# Reading replacements in a minibinder against a ChrR-like cupin protein

The starting design is a 63-residue minibinder with three helices. It has no reliably predicted position on its target, a ChrR-like cupin domain-containing protein. All structures and binding changes here are computed, and none comes from the lab.

Starting design: MVTLSKPTEEEKAIAEELAKLYFENGMTREQLRQKYIDDHGGGNKSAMYAVLARTVEIIIERK

Target, possibly one domain of the protein: MPEAPTTEPWAGTPPVPHALRPDAKPEAYMAKIAEGDEKLWVPIVEDVYSKPVWISPSLNMWADVLMAKKPCIVNRHYHPKPIWAYTISGKWAYLEHDWTATAGDFIFETPGESHTLVSYEHPDPMKVFFVVSGPLMWLDEEGNSVGHYDVFDYMRDAREHYEKVGLGADYVDTLIR

This is the structural model for those sequences.
Amino acid sequence: MPEAPTTEPWAGTPPVPHALRPDAKPEAYMAKIAEGDEKLWVPIVEDVYSKPVWISPSLNMWADVLMAKKPCIVNRHYHPKPIWAYTISGKWAYLEHDWTATAGDFIFETPGESHTLVSYEHPDPMKVFFVVSGPLMWLDEEGNSVGHYDVFDYMRDAREHYEKVGLGADYVDTLIR
Amino acid sequence: MVTLSKPTEEEKAIAEELAKLYFENGMTREQLRQKYIDDHGGGNKSAMYAVLARTVEIIIERK
Repeated sequence: MPEAPTTEPWAGTPPVPHALRPDAKPEAYMAKIAEGDEKLWVPIVEDVYSKPVWISPSLNMWADVLMAKKPCIVNRHYHPKPIWAYTISGKWAYLEHDWTATAGDFIFETPGESHTLVSYEHPDPMKVFFVVSGPLMWLDEEGNSVGHYDVFDYMRDAREHYEKVGLGADYVDTLIR
Repeated sequence: MVTLSKPTEEEKAIAEELAKLYFENGMTREQLRQKYIDDHGGGNKSAMYAVLARTVEIIIERK
């Protein structure tokens, strides 16, 4: 039975079905993350919405699709941990950086840099898939920290919205990993 | 969070001047924001963001 090891990387390795790791959180799957019932979209501010995809309180992380229906600004902030962004539609930038992003563009947001998000006029709304490491640290124009926003704030806001629209606050629990 | 307004003609002219400082003087985007605040104040955030967002567009278009 030591014949399982071979020169082929996978020949002696059985499939690793999810069910053999009962202590791990189950997989998460969401079809067509940039679409869905309008109730799923959590208002952040006027004309800006977040649709949660998954939420990890222990990691202080979440993934969402951020949508802006009209040109907008997200206030100056920084993140002490990284963020990943993939642009689904629209045109946006950070005022502090030398790029604009449109559909298909990927950004790794290095920790500690100041970000002021700008959503530009475009035929399609801005939709960006973010994997966010909390916290966001809000900055004033002098660069002083004036507040924060992390996964627990995100969960509270999502629960409040889902209760209000009739999906129930416990919908958030289905997204927790 | 604020709405991003289309820049007025005056705001477009300011954005052109800031873009020149980027290309000609090597100013960073953080320095351009501070330059705007020094020259015009930061109290009217709608105007500031309209200018700075347009400045970014000019820089990217001309690179």

Each mutant is made from the best design so far and compared with it.

## Leu4→Glu

Leu4 lies in the binder's opening loop, with no dependable contacts. True or false: a glutamate here weakens binding.

Prediction: True. The mutant also lacks a settled pose, so contacts cannot explain the loss.

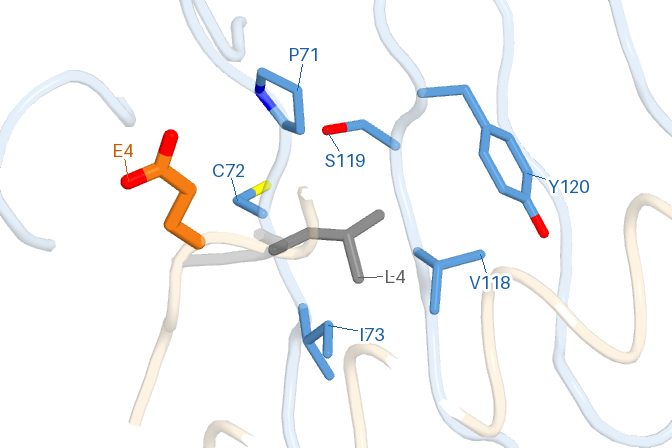
Leu4→Glu with target Pro71, Cys72 and Ile73, the old side chain in gray, the new in orange and the target's residues in blue. Each close-up shows one of several predicted models, with close polar atoms joined by dashes; the text counts only contacts that most of the models share.

## Tyr49→Leu

Tyr49 is in the binder's third helix, its partners unknown. Is the binder improved by Tyr49→Leu?

Prediction: It appears not; binding worsens. Placement stays uncertain, though the lost ring or hydroxyl may matter.

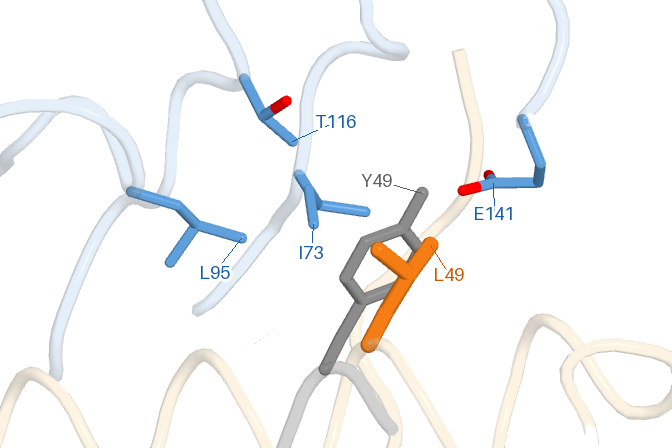
Tyr49→Leu with target Ile73, Leu95, Thr116 and Glu141.

## Leu4→Gly

Glycine removes the side chain of the still unplaced Leu4. Is there any binding penalty?

Prediction: Yes, a penalty. No clear pose emerges, but together with the glutamate result, this suggests the position prefers hydrophobic bulk.

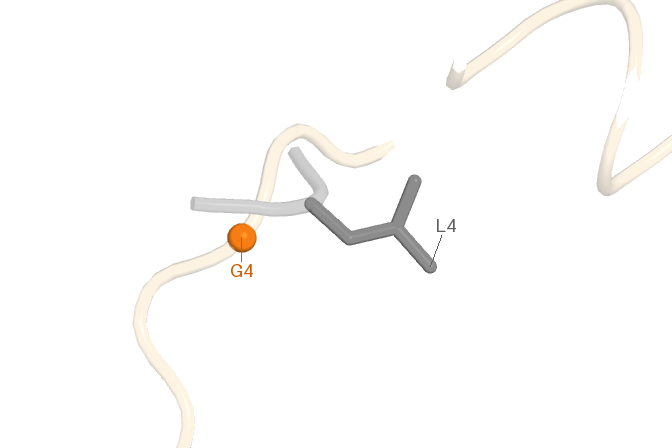
Leu4→Gly, with the old binder laid onto the new pose and no target residue near enough to draw.

## Leu4→Ile

Isoleucine moves the branch point of the same loop side chain. Would the mutant bind more weakly or more strongly?

Prediction: Probably neither. The pose is still unresolved, and similar size and hydrophobicity may make the two interchangeable.

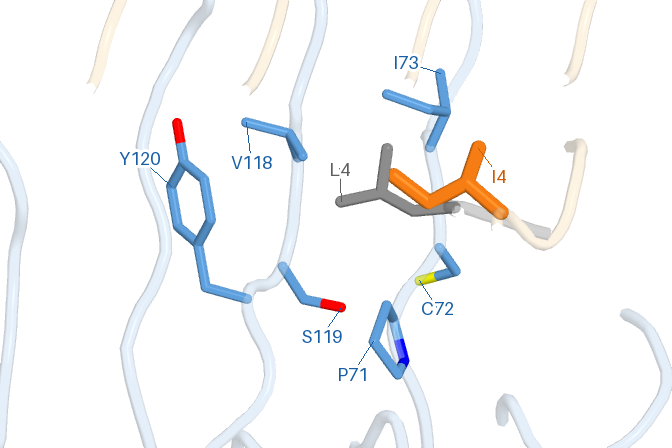
Leu4→Ile with target Pro71, Cys72, Ile73 and Val118.

## Tyr49→Ala

Alanine trims the third helix's Tyr49, whose contacts remain unknown, to a methyl group. Does this tighten or loosen the modelled complex?

Prediction: It loosens it. There is no trustworthy pose, but both smaller replacements suggest that tyrosine offers something they lack.

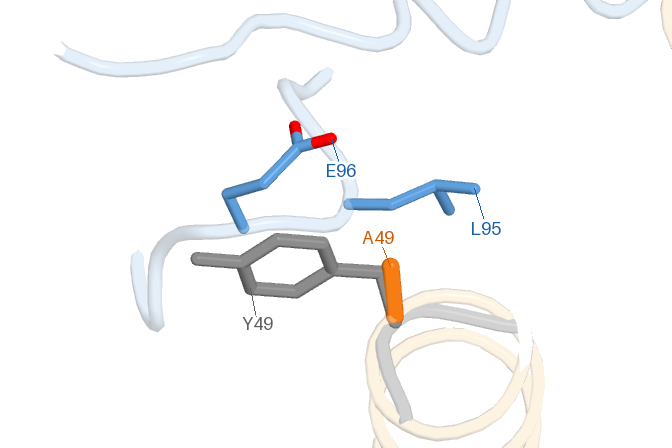
Tyr49→Ala with target Leu95 and Glu96, the old binder laid onto the new pose.

## Val2→Ile

Val2, in the binder's opening loop, has no established partner. Is the slightly larger isoleucine mutant a weaker or stronger partner for the target?

Prediction: Apparently neither. The extra carbon leaves the binder's placement unresolved.

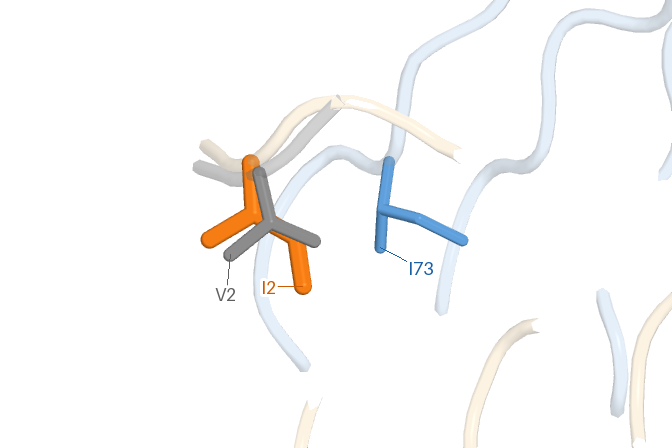
Val2→Ile with target Ile73.

## Ala53→Glu

Ala53 is a small residue in the binder's third helix, also without known contacts. True or false: the glutamate mutant binds less tightly.

Prediction: True. Added size or charge could be responsible, but no reliable pose tells them apart.

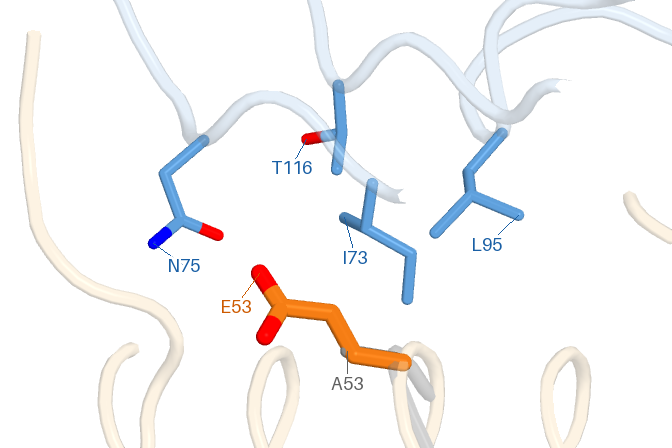
Ala53→Glu with target Ile73, Asn75, Leu95 and Thr116, the old binder laid onto the new pose.

## Ile60→Asp

Ile60, near the end of the binder's third helix, has no assignable contacts. Is the binder improved by an aspartate here?

Prediction: It appears so, and this mutant becomes the best design so far. The binder now has a credible pose, in which Asp60 just grazes target Thr100. A polar side chain may suit that hydroxyl-bearing neighbour, though so light a contact hardly explains the gain.

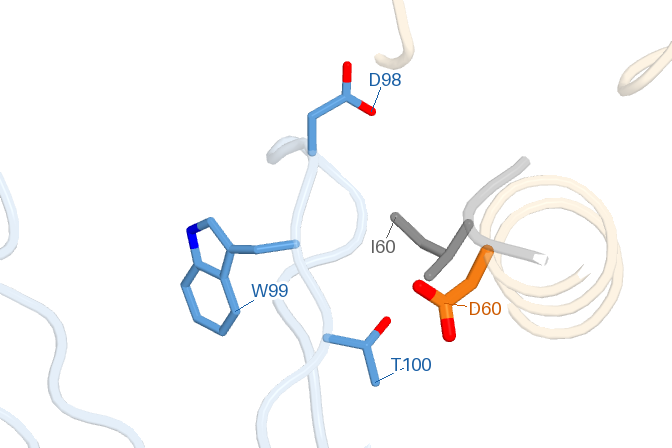
Ile60→Asp with target Asp98, Trp99 and Thr100.

## Arg33→Leu

In the binder's second helix, Arg33 forms salt bridges with target Glu96 and Glu141 and hydrogen-bonds to Thr116. It also rests against the target's like-charged Arg76. Is there any binding penalty from leucine?

Prediction: None, and no bonus either, so Arg33 stays. Leu33 touches only target Glu96, and binder Met48 leaves target Glu141. Meanwhile, binder Arg29 gains hydrogen bonds to the target backbone at Tyr94, Leu95 and Trp99. These bonds and relief from charge repulsion may offset the losses.

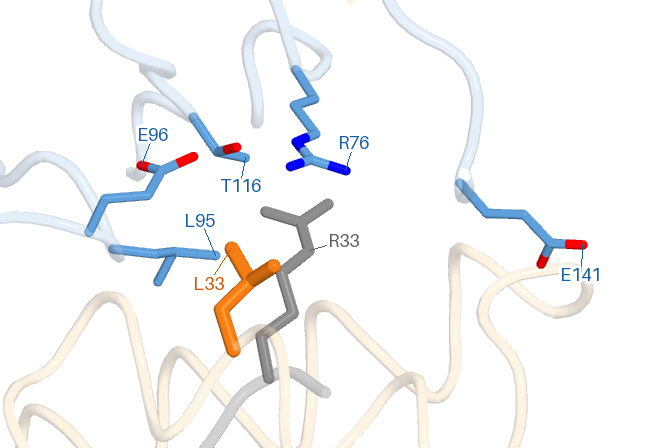
Arg33→Leu with target Arg76, Glu96, Thr116 and Glu141.

## Arg29→Met

Arg29, also in the second helix, lies along the target loop from Leu95 to Asp98, hydrogen-bonding to the His97 backbone and forming a salt bridge with Asp98. Would the methionine mutant bind more weakly or more strongly?

Prediction: Much more strongly, most likely, and the replacement is carried forward. Met29 keeps only packing against target Glu96 and His97. Elsewhere, binder Lys6 pairs with target Glu121, binder Lys45 meets target Glu141, and binder Ala53 meets target Tyr120. The binder's Arg33 loses its bonds to target Glu96 and Thr116, and its Met48 leaves target Glu141.

A flexible, uncharged side chain may let the whole binder seat better, outweighing the lost polar bonds.

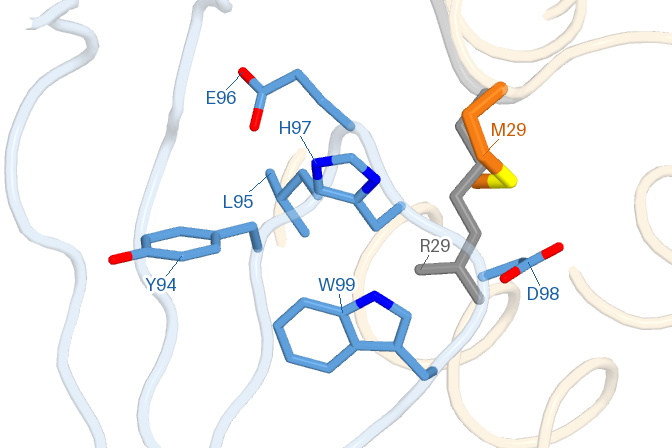
Arg29→Met with target Leu95, Glu96, His97 and Asp98.

## Lys6→His

Lys6, in the binder's opening loop, forms a salt bridge with target Glu121. Does histidine tighten or loosen the modelled complex?

Prediction: It loosens it greatly, and the pose becomes uncertain. Histidine is shorter and mostly neutral, so it probably cannot sustain that charge pair.

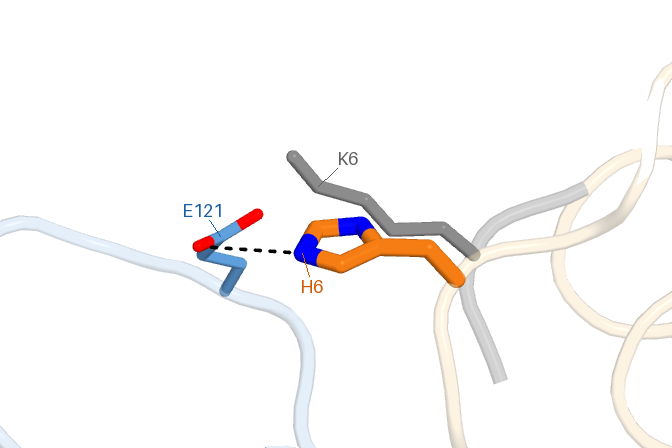
Lys6→His with target Glu121.

## Leu4→Tyr

Binder Leu4 now packs against target Pro71, Cys72 and Ile73, with a backbone-to-backbone hydrogen bond to Pro71. Is the tyrosine mutant a weaker or stronger partner?

Prediction: Apparently neither, so Leu4 remains. Tyr4 keeps those contacts and reaches target Val118. Binder Ala53 also meets that valine, and binder Arg33 regains its bonds to target Glu96 and Thr116. This patch seems to want hydrophobic cover, which leucine already supplies.

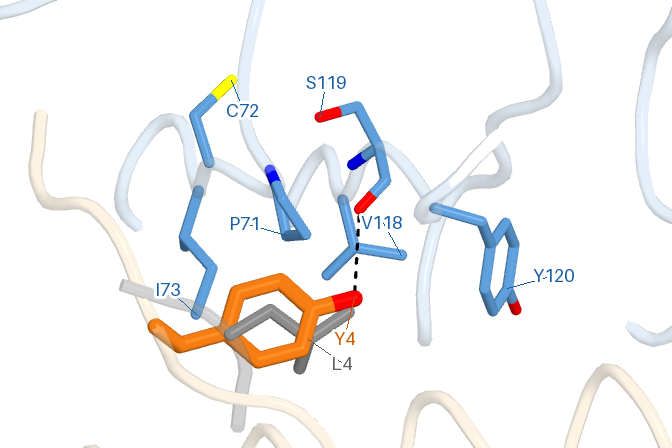
Leu4→Tyr with target Pro71, Cys72, Ile73 and Val118.

## Glu57→Asp

Glu57, in the binder's third helix, packs against target Lys91 and Tyr120 and forms a salt bridge with the lysine. True or false: the aspartate mutant binds less tightly.

Prediction: True, far less tightly. No dependable pose remains. Aspartate keeps the charge but is a carbon shorter, which suggests that reach matters.

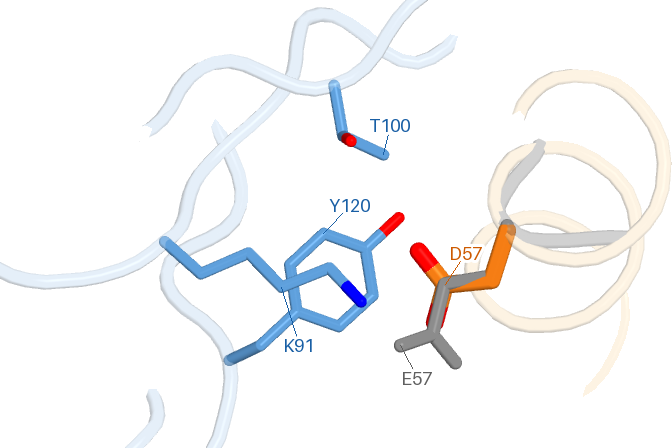
Glu57→Asp with target Lys91, Thr100 and Tyr120, the mutant laid onto the earlier design's pose.

## Met1→Leu

The binder's first residue, Met1, rests on target Val45 and Val74. Is the binder improved by leucine?

Prediction: It appears so, and Leu1 is kept. It touches both valines and adds target Ile73, so a branched side chain may fit this hydrophobic patch better. Farther away, binder Ile59 meets target Asp98, and binder Glu30 forms a salt bridge with target Arg76 while nearing the like-charged Glu96.

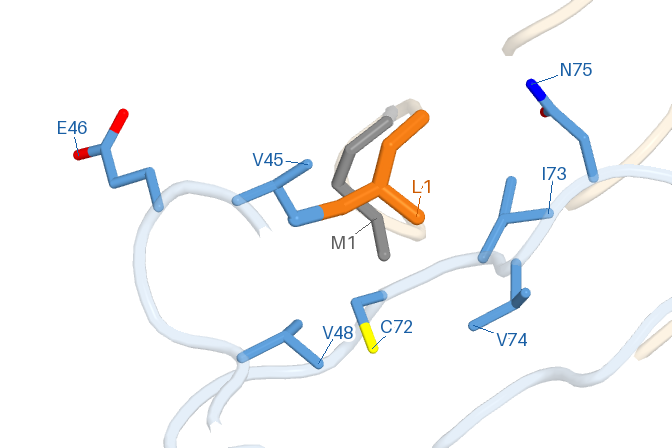
Met1→Leu with target Val45, Ile73 and Val74.

## Glu57→Trp

Binder Glu57 still lies against target Tyr120 and pairs with target Lys91. Is there any binding penalty from a bulky tryptophan?

Prediction: Yes, a large one. Trp57 packs against both residues but cannot form the salt bridge. Binder Ile59 and Lys63 also lose their packing on target Asp98. New contacts from binder Met29, Arg33 and Tyr49, to target Asp98, Glu96 and Thr116 respectively, do not compensate. Packing alone seems a poor substitute for a well-placed charge.

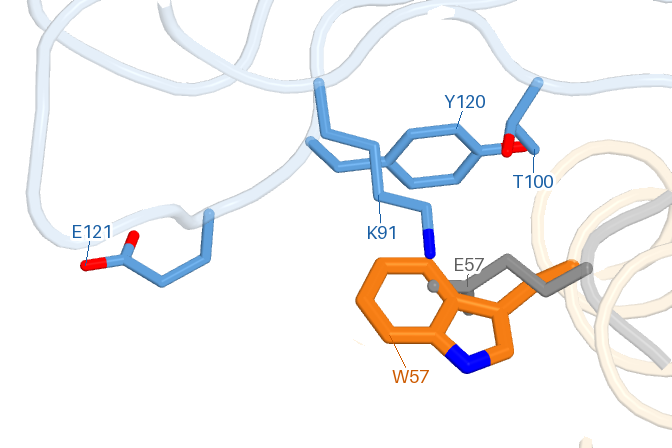
Glu57→Trp with target Lys91, Thr100, Tyr120 and Glu121.

## Glu57→Ser

Serine puts a small, neutral group where binder Glu57 meets target Lys91 and Tyr120. Would the mutant bind more weakly or more strongly?

Prediction: Much more weakly, most likely, and its placement is no longer clear. Taken together, aspartate, tryptophan and serine suggest that this position needs both length and negative charge.

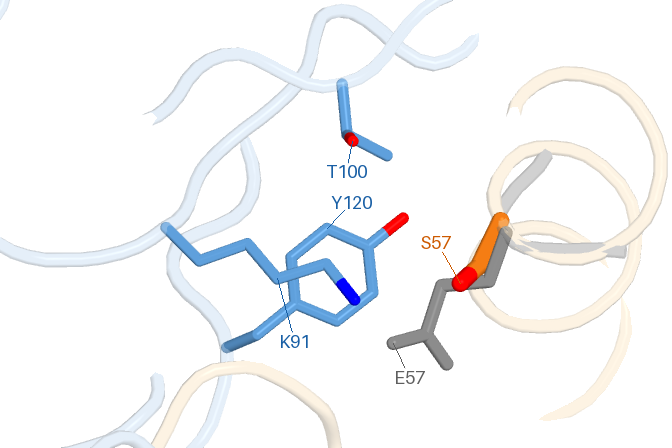
Glu57→Ser with target Lys91, Thr100 and Tyr120, the mutant laid onto the earlier design's pose.

## Val2→Thr

Binder Val2 packs against target Ile73, and their backbones share a hydrogen bond. Does the similarly shaped but polar threonine tighten or loosen the modelled complex?

Prediction: It tightens it, and the replacement is kept. Thr2 retains the backbone bond and gives up the packing, so the contacts do not explain the gain. Valine, isoleucine and threonine all suit an extended backbone, and threonine's hydroxyl may additionally be more comfortable in water.

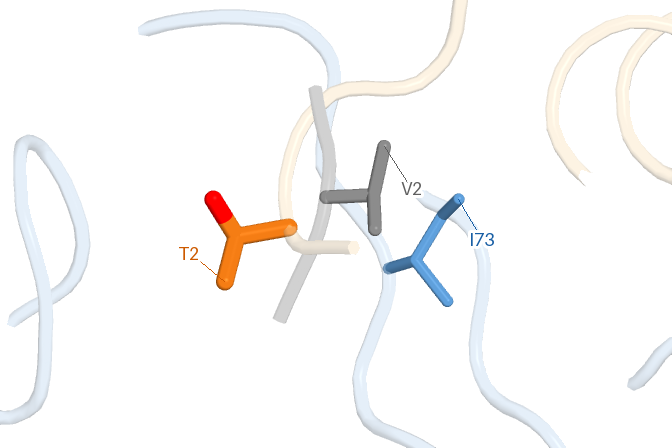
Val2→Thr with target Ile73.

## The resulting design

The overall best carries Met1→Leu + Val2→Thr + Arg29→Met + Ile60→Asp. It is predicted to bind far better than the starting design, with a confidently modelled interface.

Final design: LTTLSKPTEEEKAIAEELAKLYFENGMTMEQLRQKYIDDHGGGNKSAMYAVLARTVEIIDERK

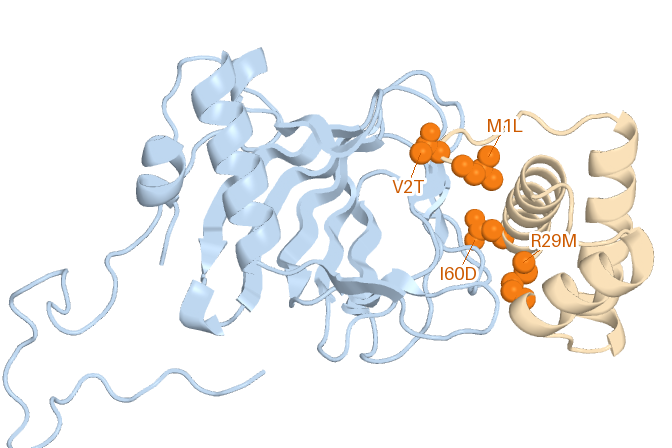
The whole final complex, with the target in pale blue, the binder in pale orange and side chains that differ from the start as orange spheres.

## What this target wants

Along target Pro71 to Ile73, the predictions favor backbone pairing through binder positions 2 and 4, with threonine at 2. They favor leucine at 1, which finally rests on target Ile73, and a sizeable hydrophobic residue at 4, avoiding glutamate and glycine. Lysine is preferred to histidine at 6, although its salt bridge is not among the final contacts.

Against the target loop from Leu95 to His97, they favor methionine over arginine at binder position 29. In the third helix, they favor Tyr49, which covers target Ile73 and Leu95, over leucine or alanine. They also favor small Ala53, beside target Tyr120, over glutamate. Binder Glu57 is especially sensitive: shortening it or removing its charge opposite target Lys91 brings a large predicted loss. At 60 they favor aspartate, which ends up packed against target Trp99 and hydrogen-bonded to Thr100.

The final model also surrounds target Asp98 with binder Tyr22, Val56, Ile59 and Lys63, sets binder Leu52 on target Leu95, and pairs binder Lys45 with target Glu141, though these binder positions are untested. Overall, the predictions favor hydrophobic cover and charges with the right reach, and they do not reliably reward extra contacts or salt bridges.